# Fitting a helical minibinder to an aldehyde-activating protein

The surface covered by this binder, on an aldehyde-activating protein from Alphaproteobacteria, is a patch of strands bordered by loops. It includes a cysteine-rich segment, a loop bearing a tryptophan, and the target's C-terminal tail. The 63-residue binder lays its first helix across the patch, with additional contacts from its second and third helices.

Target sequence: MTRKAHCCCGACSIEVEGDPVLNAVCHCGNCKRRTGSAFGWSAYFADERVTARAGDFGLYEITGANPQQRWFCAACGTTLLWKADAWPARTGVAGGCFTEIPLPEPTATVSNNGRCAWLGLPGDWRTAL

Starting binder: NDDDEFEDMVEMFEIQLLAVKDLSKEELEEVIKIMESFAKNQKDDEQKKVLEELLEEFKKKLQ

In silico complex, binder last:
């Protein structure tokens, strides 16, 4: 099943084939700041499942102990995808940007110390610790 | 800041542990090597404990 995620203005998109290897929400501060929301929806695909990328992207590099590269639409600013040096053969994609053919429900929740106290999540989602 | 860097690194290890079925044995061994290096250099006792708990869970997945 081919899915397309696109930015707010439609100028940038990424196409993927199949389901993510991990479909998670993340409550870390970096994901909250990235989205301006209570959490980030982080869907990770094997790199060979990323079948197309279109549009004019800007790059934001996160440096430090866990380097990452975030690619955002140069026109509207939507972050669509990122790479992390710690997991080089995978691509993270903003799960909420799949609006035509949505991803399945997330199966996992990470960085849970950061979860907003008012946010309830399904009890059957997995945690790492 | 240092707390943000720690949080970001733990996030990536949590994600990889939850996706461990999709890691090759070589990838799993590399993640363990990276985590051991980071835990060795961690000065904060509570942060080191979190990394060591994750590391133990990864090592269980080898066998």
């Amino acid at each position: 099943m081919t899915r397309k995620a696109h930015c707010c203005c439609g100028a940038c998109s990424i196409e993927v084939e199949g389901d993510p290897v991990l479909n998670a929400v993340c409550h870390c501060g970096n994901c909250k700041r990235r989205t301006g929301s209570a959490f980030g929806w982080s869907a990770y695909f094997a790199d060979e499942r990323v079948t197309a990328r279109a549009g004019d992207f800007g790059l934001y590099e996160i440096t430090g102990a866990n380097p990452q590269q975030r690619w955002f639409c140069a026109a509207c600013g939507t972050t669509l995808l990122w790479k992390a040096d710690a997991w080089p053969a995978r691509t993270g994609v903003a799960g909420g940007c799949f609006t035509e053919i949505p991803l399945p429900e997330p199966t996992a929740t990470v960085s849970n110390n950061g979860r907003c106290a008012w946010l309830g999540l399904p009890g059957d989602w997995r945690t790492a610790l | 800041n240092d707390d943000d860097e720690f949080e970001d690194m733990v996030e990536m290890f949590e994600i990889q542990l939850l996706a461990v079925k999709d890691l090759s044995k070589e990838e799993l061994e590399e993640v363990i090597k990276i985590m051991e290096s980071f835990a060795k250099n961690q000065k904060d006792d509570e942060q080191k404990k979190v990394l060591e708990e994750l590391l133990e869970e990864f090592k269980k997945k080898l066998q």

All structures and binding outcomes described here are computed, with none measured in the laboratory. A script chooses the changes, and each variant is made from and compared with the parent, meaning the best design so far. Changes always refer to the binder, and target residues are identified as such.

## The first helix and the tryptophan loop

The first variant combines p.Leu18Gly and p.Ala19Leu in helix 1. Leu18 lies against target Leu22 and the tail from Arg126 to Ala128, with a backbone hydrogen bond to that arginine, while Ala19 touches target Trp87. The modelled interface deteriorates sharply, and the parent stays. No reliable binding arrangement emerges, so there are no new contacts to read. Glycine removes a hydrophobic side chain and tends to loosen helices, and leucine may crowd the tryptophan; either could be responsible.

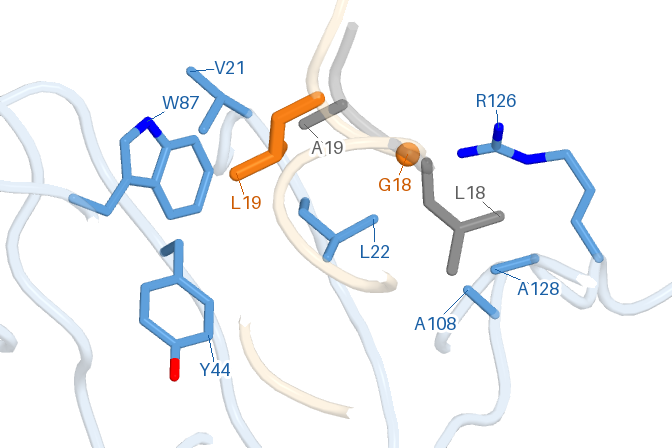
The p.Leu18Gly and p.Ala19Leu variant is laid onto the parent's pose, with old side chains gray, new ones orange, and target residues including Leu22, Trp87 and Arg126 blue. Each close-up shows one of several predicted models, with close polar atoms joined by dashes; a bond that most other predictions lack is treated as absent in the text.

Next comes p.Ile15Lys, at a helix 1 position surrounded by target Leu22, Tyr44, Trp87 and Val110. The modelled interface improves, and Lys15 is carried forward. It leaves the tryptophan but keeps the other neighbors and hydrogen-bonds to target Tyr44. Among the gains elsewhere, binder Asp22 forms a salt bridge with target Arg90. Lysine probably suits this site because its hydrocarbon stem preserves packing while its amino group reaches a polar partner.

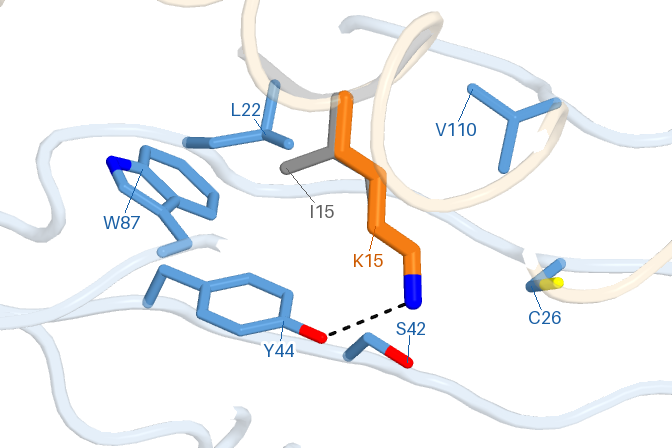
The p.Ile15Lys change is shown among target Leu22, Ser42, Tyr44, Trp87 and Val110.

In the same helix, p.Asp8Asn is paired with p.Gln16Leu. Asp8 only grazes target Cys28, Asn30 and Asn66, whereas Gln16 rests on target Trp87 and hydrogen-bonds to the backbone of target Ala86. The modelled interface is essentially unchanged, so neither is kept. Asn8 grazes only target Asn30, and Leu16 retains the tryptophan contact without the hydrogen bond. Gains nearby, including a bond from binder Lys15 to target Ser42, may offset the losses.

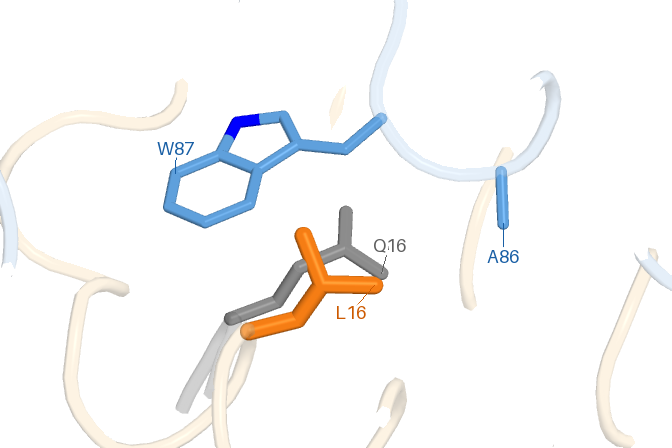
The p.Gln16Leu change is shown beside target Ala86 and Trp87.

Another variant makes p.Gln16Met, at that same site by target Ala86 and Trp87, along with p.Glu57Lys in helix 3, where the glutamate brushes target Leu129. Together they improve the modelled interface, and both enter the parent. Met16 lies against both of glutamine's partners, and Lys57 hydrogen-bonds to the backbone of target Ala128. Flexible methionine may follow the loop better than branched leucine, and a positive charge may suit the target's nearby terminal carboxylate. Their contributions cannot be separated.

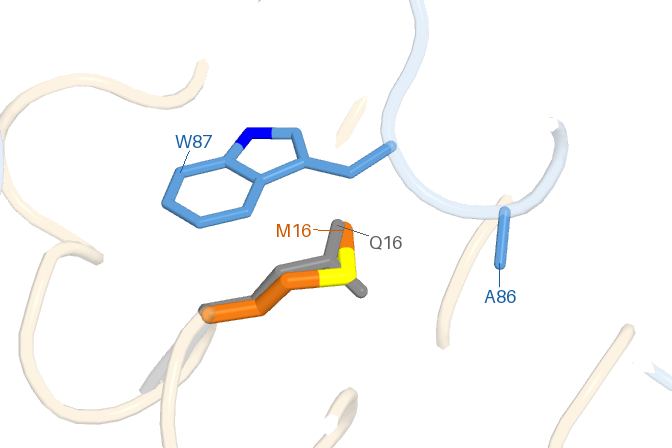
Target Ala86 and Trp87 are drawn with p.Gln16Met.

## The cysteine-rich segment and its neighboring loop

Near the start of helix 1, p.Glu5Asp shortens a residue that hydrogen-bonds to the backbone of target Ala65. The modelled interface holds steady, and the parent is retained. Asp5 keeps that bond and also nestles against the alanine, suggesting that either acidic side chain can serve here.

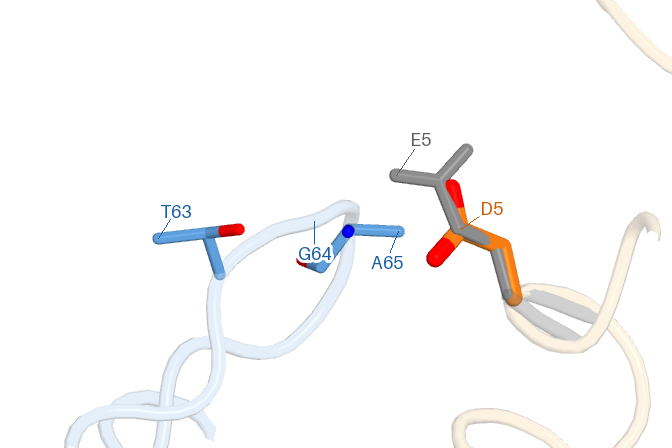
The p.Glu5Asp change appears beside target Thr63, Gly64 and Ala65.

The changes p.Glu11His, p.Leu17Met and p.Glu27Leu arrive together. In helix 1, Glu11 touches target Cys26 and Leu17 touches target Ala128; in helix 2, Glu27 forms a salt bridge with target Arg90. The modelled interface deteriorates, and the set is dropped. His11 adds contact with target Cys28, Met17 keeps its predecessor's partner, and Leu27 meets target Pro88. Losing the charge pair is a plausible cost, although it is not tested alone.

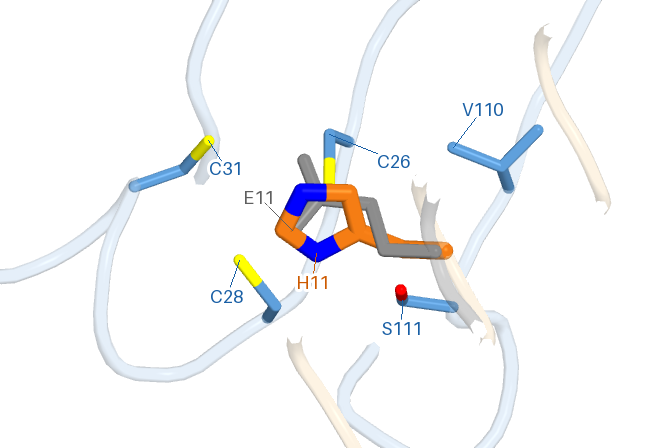
The p.Glu11His change is shown near target Cys26, Cys28 and Cys31.

The next combination spans all the helices: p.Glu11Met, p.Ile34Met and p.Val50Thr. Glu11 contacts target Cys26, Ile34 has no consistent target partner, and Val50 skims target Leu129. Here the modelled interface improves, and the variant becomes the parent. Met11 reaches target Cys26 and Cys28, Met34 reaches target Ala86, and Thr50 remains marginal. Uncharged methionine may suit the sulfur-rich patch, and helix 2 gains a foothold on the tryptophan loop. Histidine reaches the same cysteines in the previous variant, however, so those contacts alone do not explain the gain.

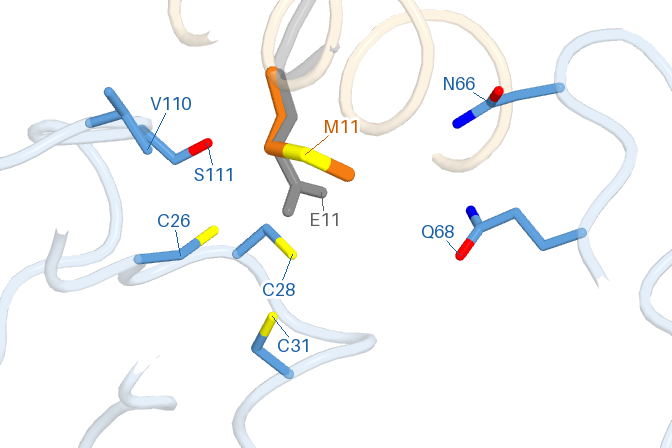
Target Cys26, Cys28, Cys31 and Val110 are drawn around p.Glu11Met.

## The edge beside target Arg90

At the end of helix 1, p.Asp22His replaces a residue that touches target Val21 and hydrogen-bonds through its own backbone to target Arg90. There is no appreciable change in the modelled interface, and Asp22 stays. Histidine preserves both interactions, probably because a backbone bond asks little of the side chain.

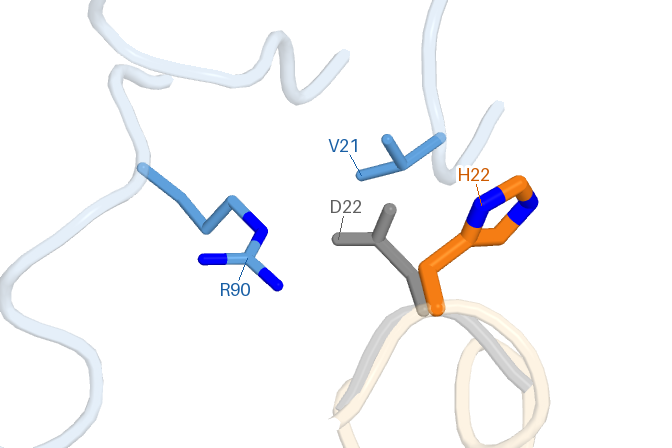
The p.Asp22His change is shown with target Val21 and Arg90.

The same p.Asp22His, beside target Val21 and Arg90, is then coupled with p.Gln42Leu, at a binder loop position lacking any lasting target contact. The modelled interface remains comparable, and neither is adopted. His22 again keeps the existing contacts, while Leu42 finds no partner. Added hydrophobicity presumably offers little without a surface to bury it against.

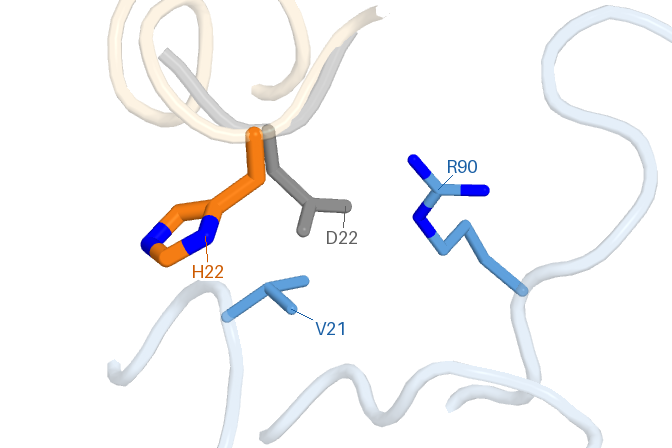
Target Val21 and Arg90 appear beside p.Asp22His in this paired variant.

## The target's C-terminal tail

A further variant carries p.Leu18Tyr, p.Leu23Met and p.Glu53Gln. Leu18 lies along target Arg126 to Ala128, Leu23 in the following loop touches target Trp87, and Glu53 in helix 3 touches target Leu129. The result is a large deterioration of the modelled interface, and the parent stands. Tyr18 adds contacts with target Leu22, Ala108 and Val110 and hydrogen-bonds to the tail's backbone. Met23 keeps the tryptophan, but binder Gln53 and Leu17 lose their hold on the tail. The bulky ring may disturb its neighbors, though the contacts do not clearly explain so large a loss.

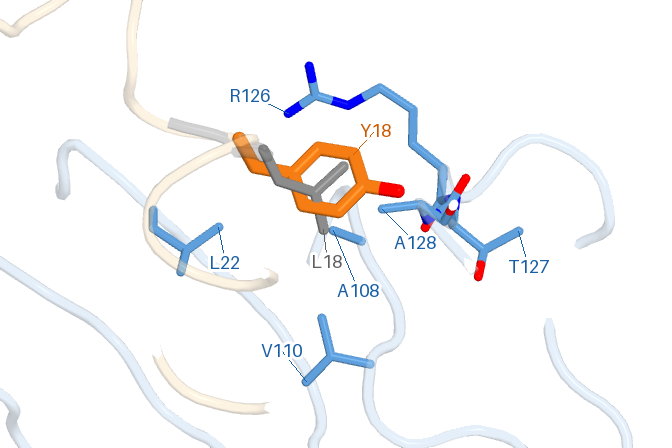
The p.Leu18Tyr change is shown among target Leu22, Val110 and Arg126 to Ala128.

Within helix 1, p.Glu7Asp, p.Glu14Ala and p.Ala19Val are made together. Glu7 touches target Cys28 and bonds to the backbone of target Gly29. Glu14 lies against target Val110, Ala128 and Leu129 and bonds to the backbone of target Ser111, while Ala19 meets target Trp87. The modelled interface deteriorates severely, and nothing is kept. The binder shifts: Asp7 and Ala14 have no stable partners, and Val19 now sits by target Ala108 and Arg126. Shortening the glutamates may release anchors, and valine may fit poorly where alanine sits.

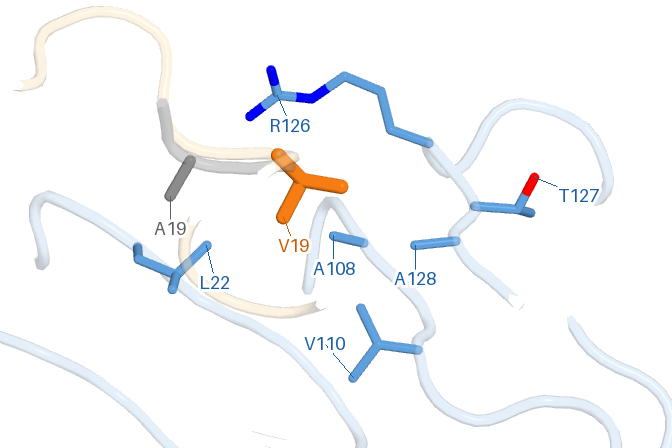
With the parent laid onto the new pose, p.Ala19Val appears near target Leu22, Ala108 and Arg126.

Next, p.Glu5Asp accompanies p.Glu14Leu. Glu5 now rests against target Ala65, and Glu14 links the target's Val110, Ser111 and tail. This pair makes the modelled interface deteriorate steeply and is discarded. The binder cannot be placed with confidence. Since p.Glu5Asp alone is neutral in an earlier parent, suspicion falls on Leu14, whose side chain cannot replace glutamate's hydrogen bond.

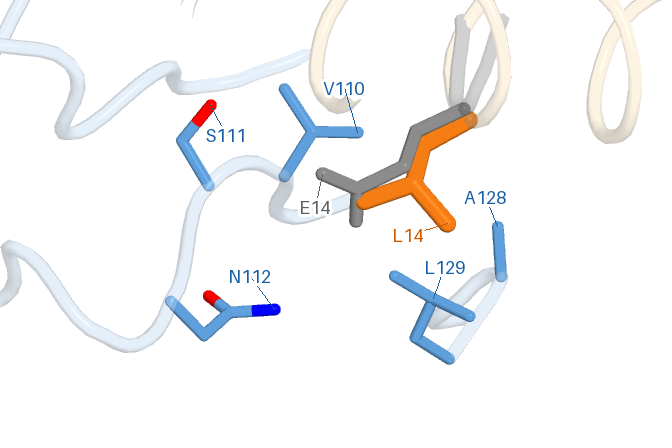
The p.Glu14Leu change is laid onto the parent's pose near target Val110, Ser111, Ala128 and Leu129.

## Around target Ala65 and Asn66

The changes p.Asp2Glu, p.Met12Gln and p.Asp22His run the length of helix 1. Asp2 has no regular partner, Met12 touches target Ala84 and Trp87, and Asp22 meets target Val21 and Arg90. The modelled interface neither improves nor deteriorates noticeably, leaving the parent in place. Glu2 stays free and His22 behaves as before. Gln12 turns to hydrogen-bond with target Asn66, while binder Asp8 gains bonds to target Asn66 and Gln68. Polar contacts apparently compensate for lost hydrophobic packing.

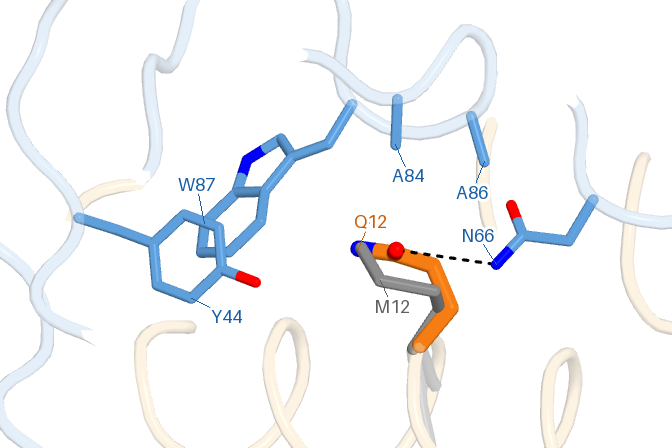
The p.Met12Gln change is shown among target Asn66, Ala84 and Trp87.

In helix 2, p.Phe38Tyr adds a hydroxyl to a ring that scarcely reaches target Ala65. The modelled interface stays level, and Phe38 remains. Tyrosine is equally peripheral, which probably explains the tolerance. Binder Asp8 again gains bonds to target Asn66 and Gln68, without evident benefit.

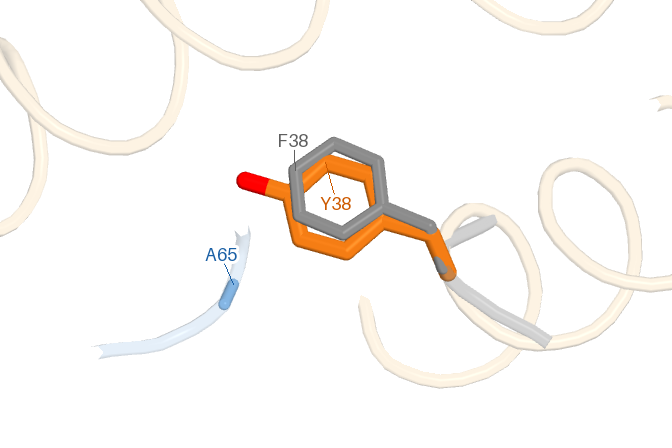
Target Ala65 is drawn with p.Phe38Tyr.

Another variant joins p.Glu5Asp and p.Asp22His, where the old residues meet target Ala65 at one end of the helix and target Val21 and Arg90 at the other. Little changes in the modelled interface, and the parent continues. Asp5 adds a bond to the alanine's backbone, and His22 preserves the local contacts. Changes that are neutral separately thus appear neutral together here.

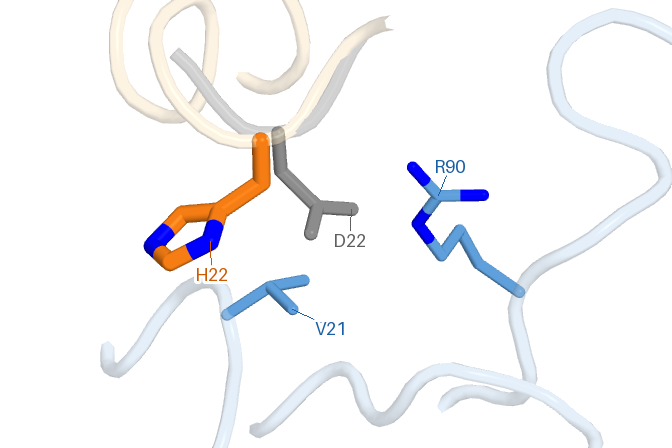
This variant's p.Asp22His is shown next to target Val21 and Arg90.

The combination p.Glu5Asp, p.Met12Gln and p.Asp22His alters those same sites plus the methionine lying against target Ala84 and Trp87. The modelled interface is again about the same, and the set is not retained. Asp5 and His22 repeat their contacts, and Gln12 bonds to target Asn66. This supports the idea that position 12 can use either a polar or a hydrophobic neighbor.

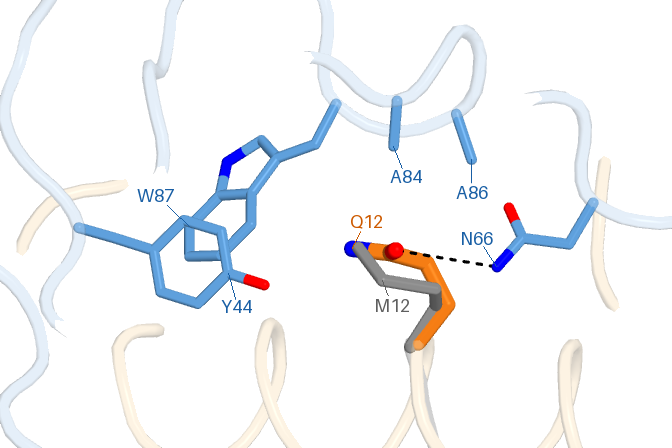
Target Tyr44, Asn66, Ala84 and Trp87 surround p.Met12Gln.

## Target Ser111, Arg90 and the tail

The changes p.Glu14Thr, p.Glu27Leu and p.Lys57Arg each replace a charged residue. Glu14 bonds to the backbone of target Ser111, Glu27 pairs with target Arg90, and Lys57 bonds to the backbone of target Ala128. The modelled interface deteriorates greatly, and the parent is kept. Thr14 still touches target Val110 and the tail but lacks the hydrogen bond, Leu27 meets target Pro88, and Arg57 has no persistent contact. Binder Lys15 also loses its bond to target Tyr44. The combined loss of polar anchors is a likely cause, with no single change isolated.

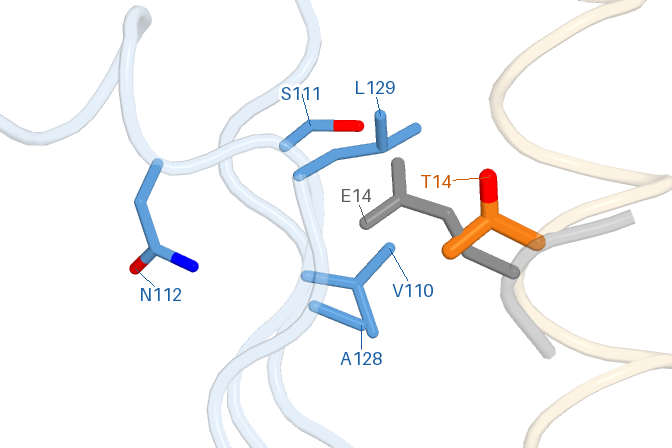
The p.Glu14Thr change is shown near target Val110, Ser111, Ala128 and Leu129.

## The interface as a whole

The best design carries p.Glu11Met, p.Ile15Lys, p.Gln16Met, p.Ile34Met, p.Val50Thr and p.Glu57Lys. Its modelled interface is greatly improved over the start and is predicted with confidence.

Final binder: NDDDEFEDMVMMFEKMLLAVKDLSKEELEEVIKMMESFAKNQKDDEQKKTLEELLEKFKKKLQ

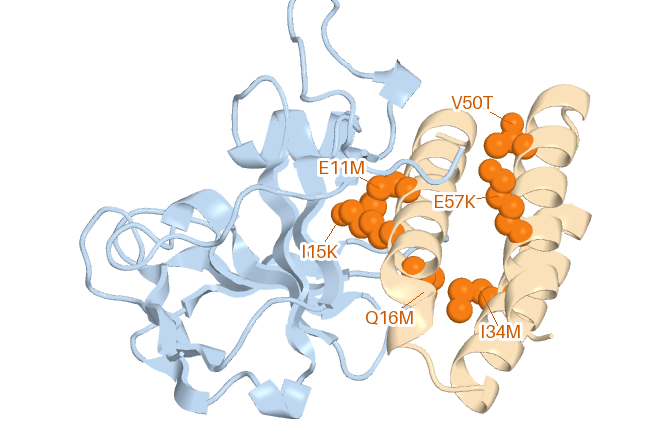
The whole complex shows the target in pale blue and the binder in pale orange, with side chains that differ from the start as orange spheres.

The predictions favor an interface carried by helix 1, mixing hydrophobic packing with well-placed polar groups. Lysine at binder position 15 has the clearest support, as the only improvement made alone; in the final model it bonds to target Ser42 and Tyr44. Flexible methionines at positions 11, 16 and 34 cover the cysteine-rich segment and tryptophan loop, and Lys57 holds the tail, although these are supported only in combinations.

The predictions also favor keeping binder Glu14 for its reach to target Ser111, a medium-sized hydrophobic residue such as Leu18 along the tail, and small Ala19 beside target Trp87. Glu7 by the target's Gly29 backbone and Glu27 opposite target Arg90 look worth preserving too. Every variant altering one of these deteriorates, though always with other changes present. Positions 2, 5, 12, 22, 38 and 42 tolerate the replacements tried without benefiting. The changes to avoid, on this computed evidence, are those that remove the glutamate anchors or alter side-chain size at positions 18 and 19, even when a larger residue offers more contacts.